# Shaping a minibinder for a Colletotrichum RanBP2-type domain-containing protein

The binder covers a surface with two parts: strands bearing hydrophobic side chains, and loops rich in small and polar residues. This surface belongs to a RanBP2-type domain-containing protein from Colletotrichum, possibly represented here by a single domain.

Target: MPGHKHSSSSSRGTGGSSKRPSKPAVTYTWVWYCSNCSTGPLNASTDSACPSCQHWRCEYCSVQQVALPANR

Starting 84-residue minibinder: SSIVYQDPDDLKIQKTLQGYGLAKPVIQKIKNKAKNNPDLSDDDIADDVVDFVKEAIGDEVDDKKLKKFLKKRAKRIKKKLKLS

Computed backbone of the complex, before any changes:
């Protein structure tokens, strides 16, 4: 169900790993793969439709949360 | 632990292809290679498509990383084409 209430008051300006020792800094992002033509990984924040076939991301498109190094 | 650690190179490579207008041509070339040559390995398809991409973008992406990316795409596209 889209439009589900999400915690929009989530901690802004708070680093995810700021206080915990032992973990390297990482950034999390969402990627998806087009169910129609297999293009991917696509950045869910910038690509709402497949650049190859214009398929809008839908419930059949694989979605993953990926961890990336914070310092690139 | 449900988080997947993915090689950041794949996301960057895909973004680079999109910036050069290559997202569709690359997928189409892989699909055509797989359809016309069912016995080609994913590795062979990736090698051919590396050459195609490099003609357009040169050294923007390391060849080994580009090949790994393309091999993954070839595997998924071949699965979809076979549908068996």
């Amino acid at each position: 169900m889209p439009g589900h209430k999400h915690s929009s008051s989530s901690s802004r300006g708070t680093g995810g790993s700021s206080k915990r020792p032992s973990k390297p800094a990482v950034t999390y992002t969402w990627v998806w793969y087009c169910s129609n033509c297999s293009t991917g990984p696509l950045n869910a924040s910038t690509d709402s439709a497949c650049p190859s076939c214009q398929h809008w991301r839908c419930e059949y498109c694989s979605v993953q949360q990926v961890a990336l190094p914070a310092n690139r | 632990s449900s988080i997947v650690y993915q090689d950041p190179d794949d996301l960057k490579i895909q973004k680079t292809l999109q910036g050069y207008g290559l997202a569709k041509p690359v997928i189409q070339k892989i699909k055509n290679k797989a359809k016309n040559n069912p016995d080609l390995s994913d590795d062979d398809i990736a090698d051919d498509v590396v050459d195609f991409v490099k003609e357009a973008i040169g050294d923007e992406v390391d060849d080994k990383k580009l090949k790994k990316f393309l091999k993954k795409r070839a595997k998924r596209i071949k699965k979809k084409l076979k549908l068996s």

All structures, and all judgments of whether binding rises, falls or holds steady, are computed rather than measured. Each step mutates the best design so far and is compared with it.

## The binder's opening loop and helices 1 and 4

Q: In step 1, what does Q6V+R73Q do?

A: The modelled interaction gets stronger, and both mutations are kept. In the binder's opening loop, Gln6 hydrogen-bonds to target Tyr33 and touches Val66. Valine gives up that bond and nestles among target Val31, Pro41, Gln64 and Val66, a largely hydrophobic patch that plausibly suits it. On helix 4, Gln73 retains only arginine's bond to the target Gly40 backbone, which binder Arg76 now also reaches. Neither mutation can be credited alone.

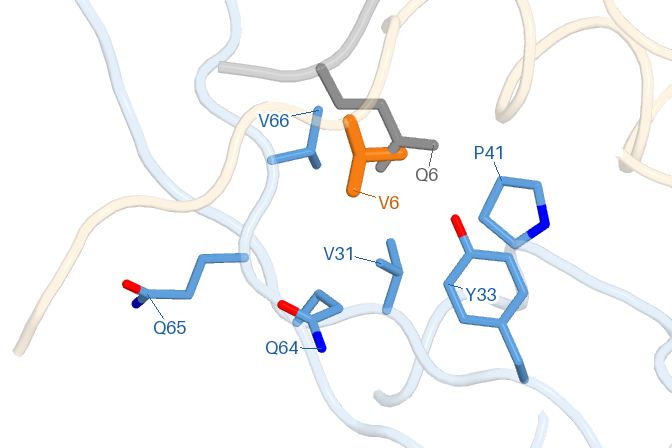
Q6V, with the old side chain gray, the new one orange, and target Val31, Tyr33, Pro41 and Val66 blue. In every panel, a dashed line is a polar contact in that particular model; a bond that most other predictions lack is treated as absent in the text.

Q: How does L11I+Q73H fare in step 2?

A: It makes the modelled interaction much weaker. On helix 1, Leu11 rests against target Val31, Pro41 and Asn43, while binder Gln73 bonds to the target Gly40 backbone. The variant has no reliable placement, so its contacts cannot show which mutation is responsible.

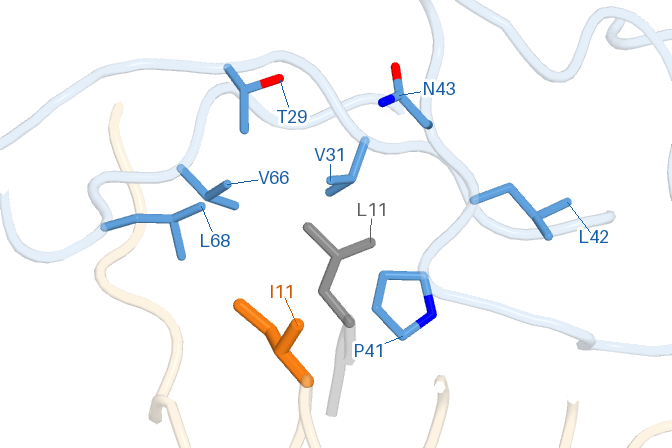
L11I beside target Val31, Pro41 and Asn43.

Q: What follows from K80H in step 3?

A: The modelled interaction weakens. Lys80, on helix 4, bonds to the target Ser35 backbone and lies against Asn36. Histidine bonds to the Asn36 backbone instead. Lysine's length and flexibility probably fit this loop better than a ring does.

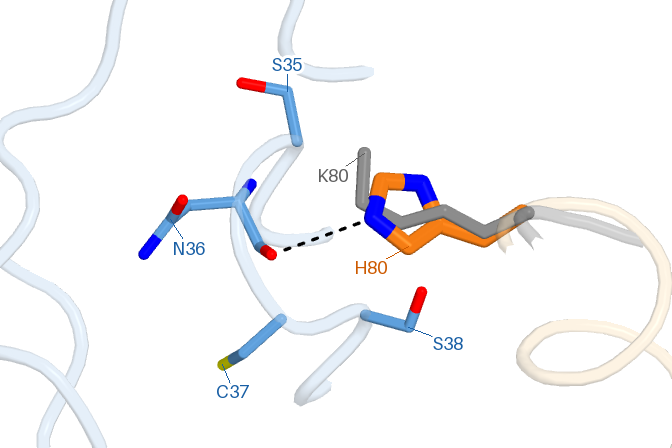
K80H near target Ser35 and Asn36.

## Along the target's loops

Q: Step 4 tries I27V+F69L. What happens?

A: The result is a weaker modelled interaction. On helix 2, valine touches target Cys37 and Thr39 just as isoleucine does. On helix 4, both phenylalanine and leucine merely graze target Gly40 and Pro41. These contacts do not explain the decline.

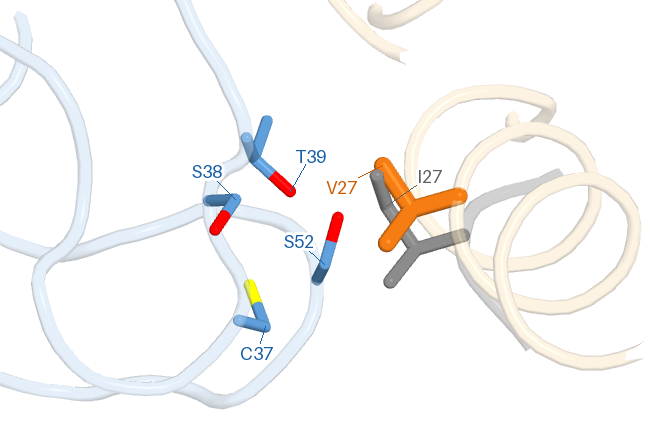
I27V facing target Cys37 and Thr39.

Q: What is the effect of Q18R+I77Y in step 5?

A: The modelled interaction gets weaker. On helix 1, Arg18 replaces a hydrogen bond to target Asp47 with a salt bridge and still touches Pro51. Position 77, on helix 4, stays at the fringe of target Cys37 and Ser38. However, binder Pro8, Lys24 and Ile27 lose contacts with target Val66, Ser52 and Thr39, respectively, suggesting that added bulk disturbs the wider fit.

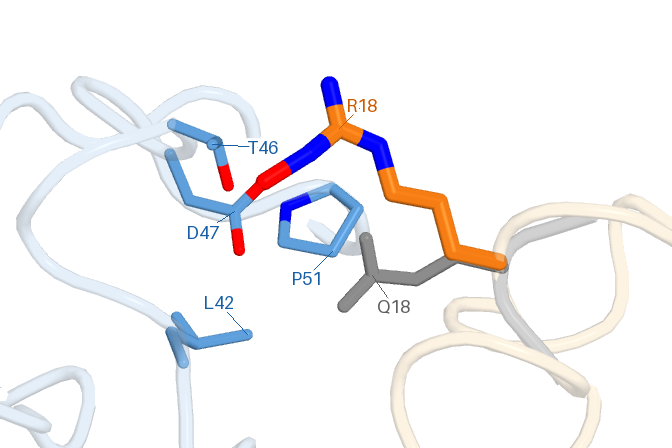
Q18R beside target Asp47 and Pro51.

## The hydrophobic patch and its surroundings

Q: Where does V6Q+P25F lead in step 6?

A: To a much weaker modelled interaction, with no dependable bound structure. Binder Val6 sits in the hydrophobic patch, whereas Pro25 on helix 2 has no lasting target contact. Losing valine's packing may matter, but the starting design docks with Gln6, so that is unlikely to be the whole explanation.

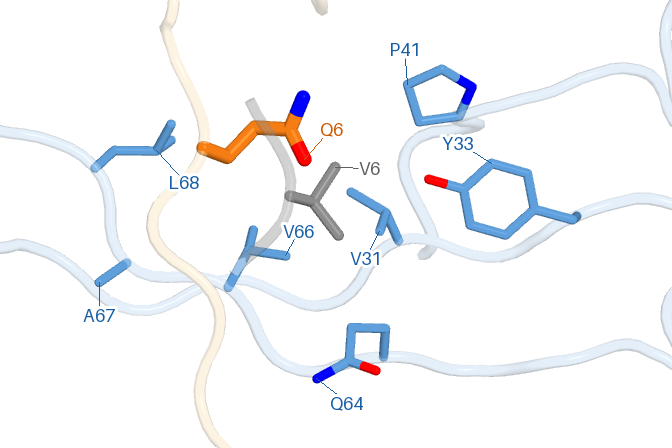
V6Q among target Val31, Tyr33, Pro41 and Val66.

Q: What does F69E do in step 7?

A: The modelled interaction weakens sharply, and the binder's placement becomes uncertain. Binder Phe69 only brushes target Gly40 and Pro41. Its ring may support the binder's own fold, or a charge may be poorly tolerated there.

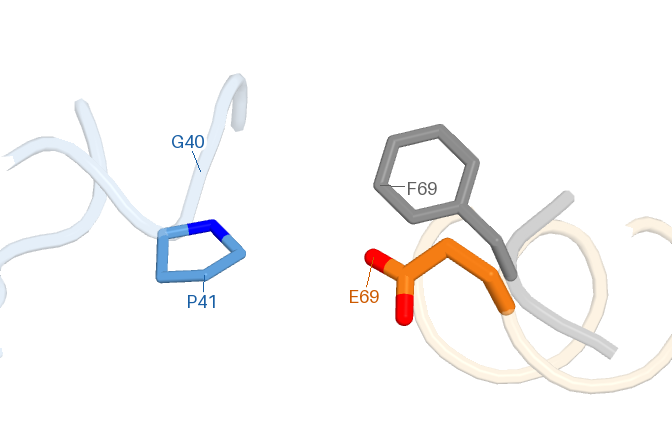
F69E near target Gly40 and Pro41.

Q: How does P8F turn out in step 8?

A: The modelled interaction is far weaker. Pro8, at the start of helix 1, lies against target Val66 and Leu68. With phenylalanine, no convincing complex emerges. The larger ring may crowd the strand, or proline may be needed to shape the helix's first turn.

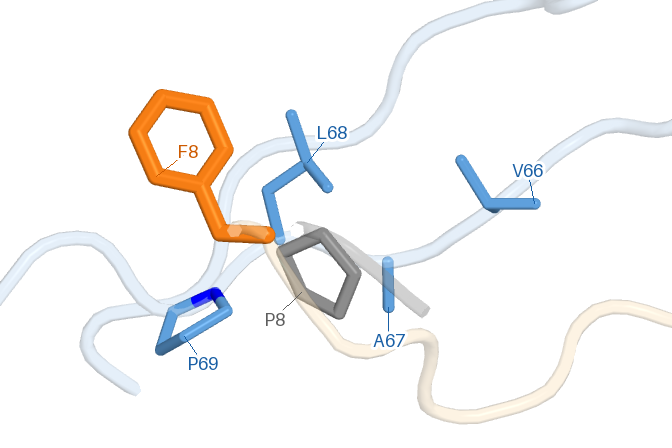
P8F alongside target Val66, Ala67, Leu68 and Pro69.

## Helix 4 and its partners across the interface

Q: Step 9 introduces I77S. What happens?

A: The modelled interaction strengthens, and Ser77 joins the best design so far. Like isoleucine, serine hardly reaches target Cys37 and Ser38. Binder Arg76 gains a backbone hydrogen bond to target Ser38, while binder Lys24 loses its bond to target Ser52 and binder Ile27 leaves target Thr39. A smaller side chain may let helix 4 settle against the loop.

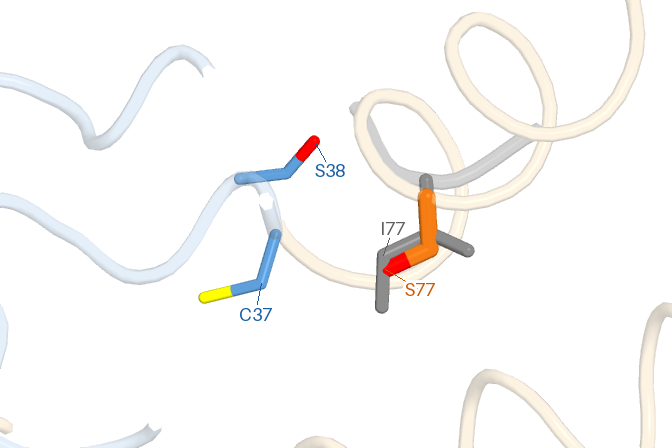
I77S near target Cys37 and Ser38.

Q: What comes of V6N+F69L in step 10?

A: A much weaker modelled interaction, without a trustworthy placement. Binder Val6 packs into the hydrophobic patch and pairs its backbone with that of target Gln65. Polar asparagine probably suits this site poorly, though replacing binder Phe69 could also contribute.

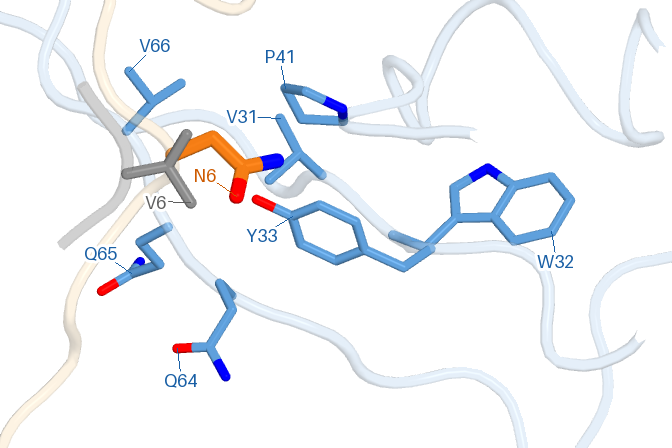
V6N, laid onto the earlier design's pose, among target Val31, Pro41, Gln64 and Gln65.

Q: How does D10N+K80Y fare in step 11?

A: The modelled interaction gets much weaker. On helix 1, Asn10 touches target Pro41 as aspartate does, but lacks its charge. Binder Tyr80 leans on target Ser35 and Ser38, giving up lysine's hydrogen bond and its contact with target Asn36. The opening loop also shifts, taking binder Val6 off target Val31. Either mutation could be responsible.

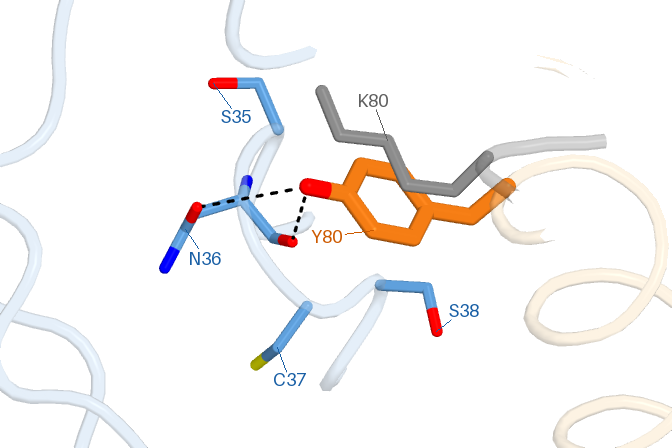
K80Y beside target Ser35, Asn36 and Ser38.

Q: What does D10L+R76K do in step 12?

A: It greatly weakens the modelled interaction and leaves the docking unresolved. Binder Asp10 touches target Pro41, while binder Arg76 lies against target Tyr33 and bonds to the backbones of Ser38 and Gly40. Lysine may be unable to reproduce that network, but its effect cannot be separated from D10L.

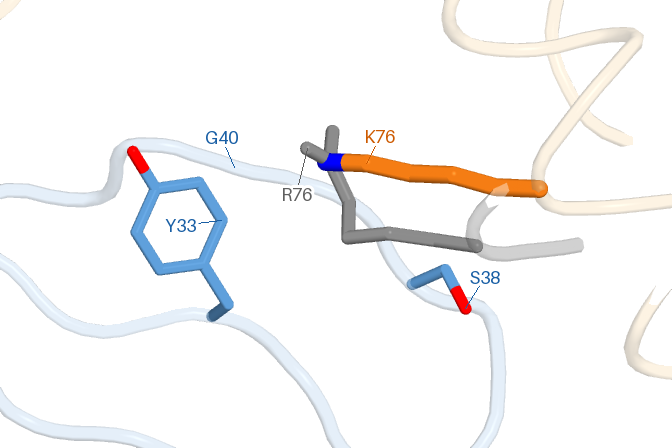
R76K facing target Tyr33, Ser38 and Gly40.

## The helix 2 edge

Q: What follows from A23N+K24T in step 13?

A: The modelled interaction becomes weaker. Binder Asn23 keeps alanine's contacts with target Pro51 and Ser52 and adds packing against Ser52. Binder Thr24 bonds to that serine's backbone, replacing lysine's packing. Farther away, binder Tyr5 leaves target Tyr28 and Gln65, and binder Val6 leaves target Gln64, losses that may outweigh the new bonding.

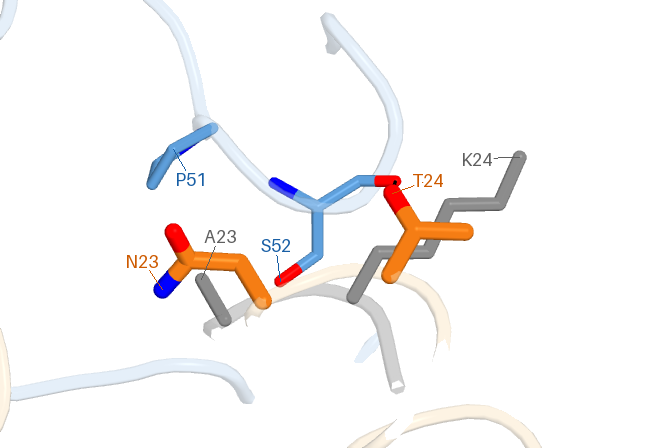
A23N+K24T beside target Pro51 and Ser52.

Q: Step 14 tries V26A. What happens?

A: The modelled interaction loses strength. Neither side chain steadily touches the target, yet binder Tyr5 parts from target Tyr28 and Gln65, and binder Leu11 from target Asn43. An indirect effect through the binder's own packing is plausible.

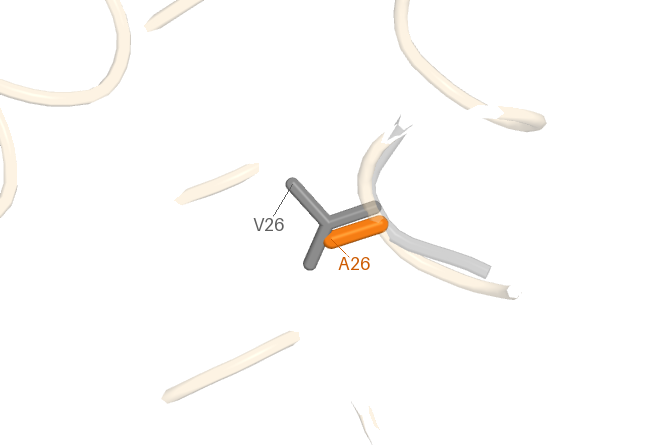
V26A, with no target residue close enough to be drawn.

## Facing the target's strands

Q: What is the effect of L11F in step 15?

A: The modelled interaction gets stronger, and the mutation is carried forward. Binder Phe11 keeps leucine's contacts with target Val31 and Asn43, leaves Pro41, and reaches Val66 and Leu68. The broad ring appears to cover the hydrophobic strands better, although binder Arg76 loses a backbone bond to target Ser38.

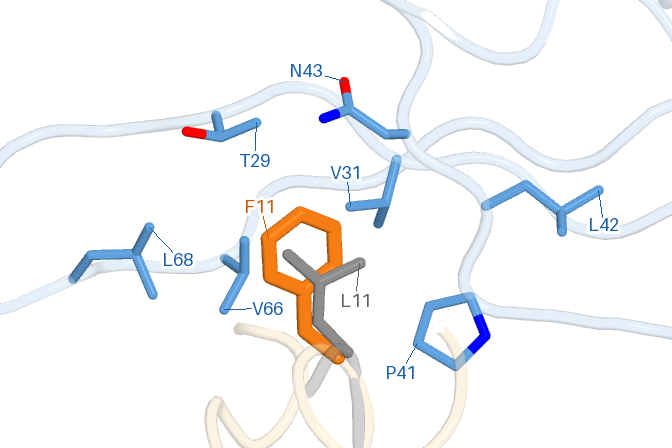
L11F among target Val31, Asn43, Val66 and Leu68.

Q: Where does V6L+S77I lead in step 16?

A: The modelled interaction becomes far weaker. Binder Leu6 reaches target Leu68 but loses Val31, Tyr33 and Gln64, and its backbone pairing moves from target Gln65 to Ala67. Binder Pro8 and Phe11 both leave target Val66. Leucine may be too long for the site, though S77I, still at the fringe, also undoes an earlier gain.

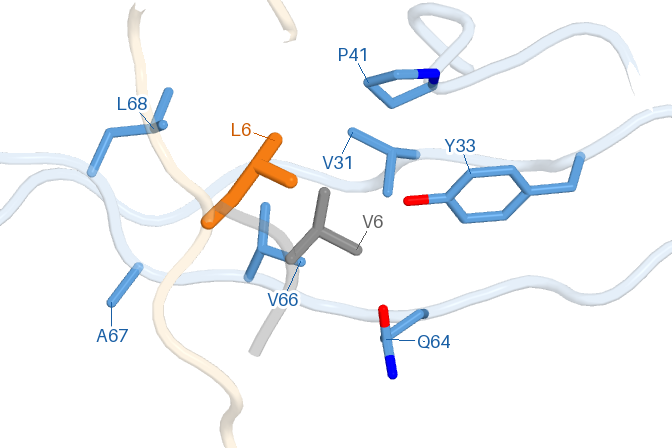
V6L near target Pro41, Val66, Ala67 and Leu68.

Q: How does D7K turn out in step 17?

A: The modelled interaction weakens greatly, and no reliable arrangement is found. Binder Asp7 only skims target Val66, so contacts explain little. Aspartate just before a helix often stabilizes its first turn, a role lysine would fill poorly.

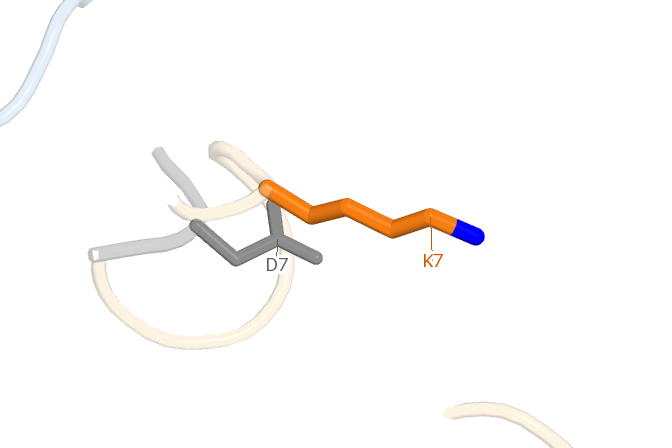
D7K, with no target residue near enough to be drawn.

Q: What does K12Y+I27V do in step 18?

A: It strengthens the modelled interaction, and both mutations are kept. On helix 1, Lys12 has no stable target contact, whereas tyrosine rests against target Leu68. Binder Phe11 also gains target Thr29, while binder Val27 retains isoleucine's contact with target Cys37. Wider coverage of the strands is a plausible reason, but neither mutation is tested alone.

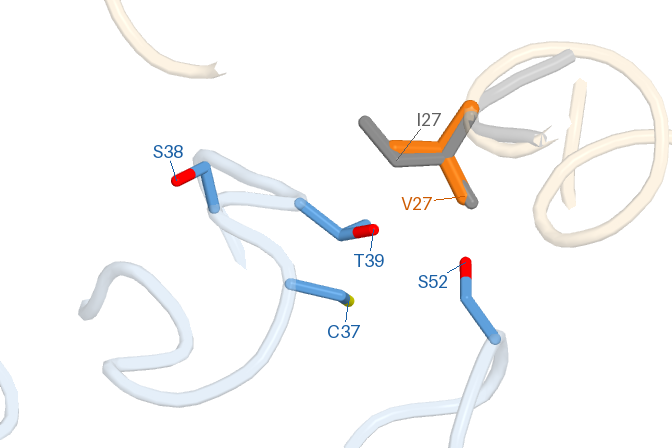
I27V near target Cys37, Ser38, Thr39 and Ser52.

## The whole interface

The overall best design carries Q6V+L11F+K12Y+I27V+R73Q+I77S, and its modelled interaction is much stronger than that of the starting design.

Final sequence: SSIVYVDPDDFYIQKTLQGYGLAKPVVQKIKNKAKNNPDLSDDDIADDVVDFVKEAIGDEVDDKKLKKFLKKQAKRSKKKLKLS

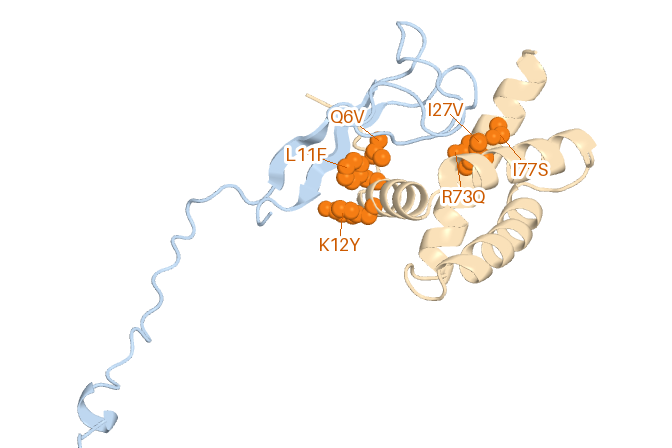
The final complex, with the target pale blue, the binder pale orange, and side chains that differ from the start as orange spheres.

Against the target's strands, the predictions favor closely fitted hydrophobic side chains. These are a compact valine at binder position 6, with its backbone paired to target Gln65, proline at 8 and phenylalanine at 11. Tyrosine at 12 may usefully extend this surface over target Leu68.

Along the target's loops, they favor long hydrogen-bond donors at binder positions 73, 76 and 80 (glutamine, arginine and lysine) that reach the target backbone, with a small serine at 77. Binder Asp10 and Gln14 cover target Pro41, binder Gln18 bonds to target Asp47, and helix 2 meets target Cys37, Pro51 and Ser52.

The predictions argue against aromatic rings at binder positions 8 and 80 and, from paired mutations only, polar or longer side chains at 6. They also favor keeping binder Asp7, Val26 and Phe69, where the replacements tried weaken the modelled interaction despite little or no contact with the target.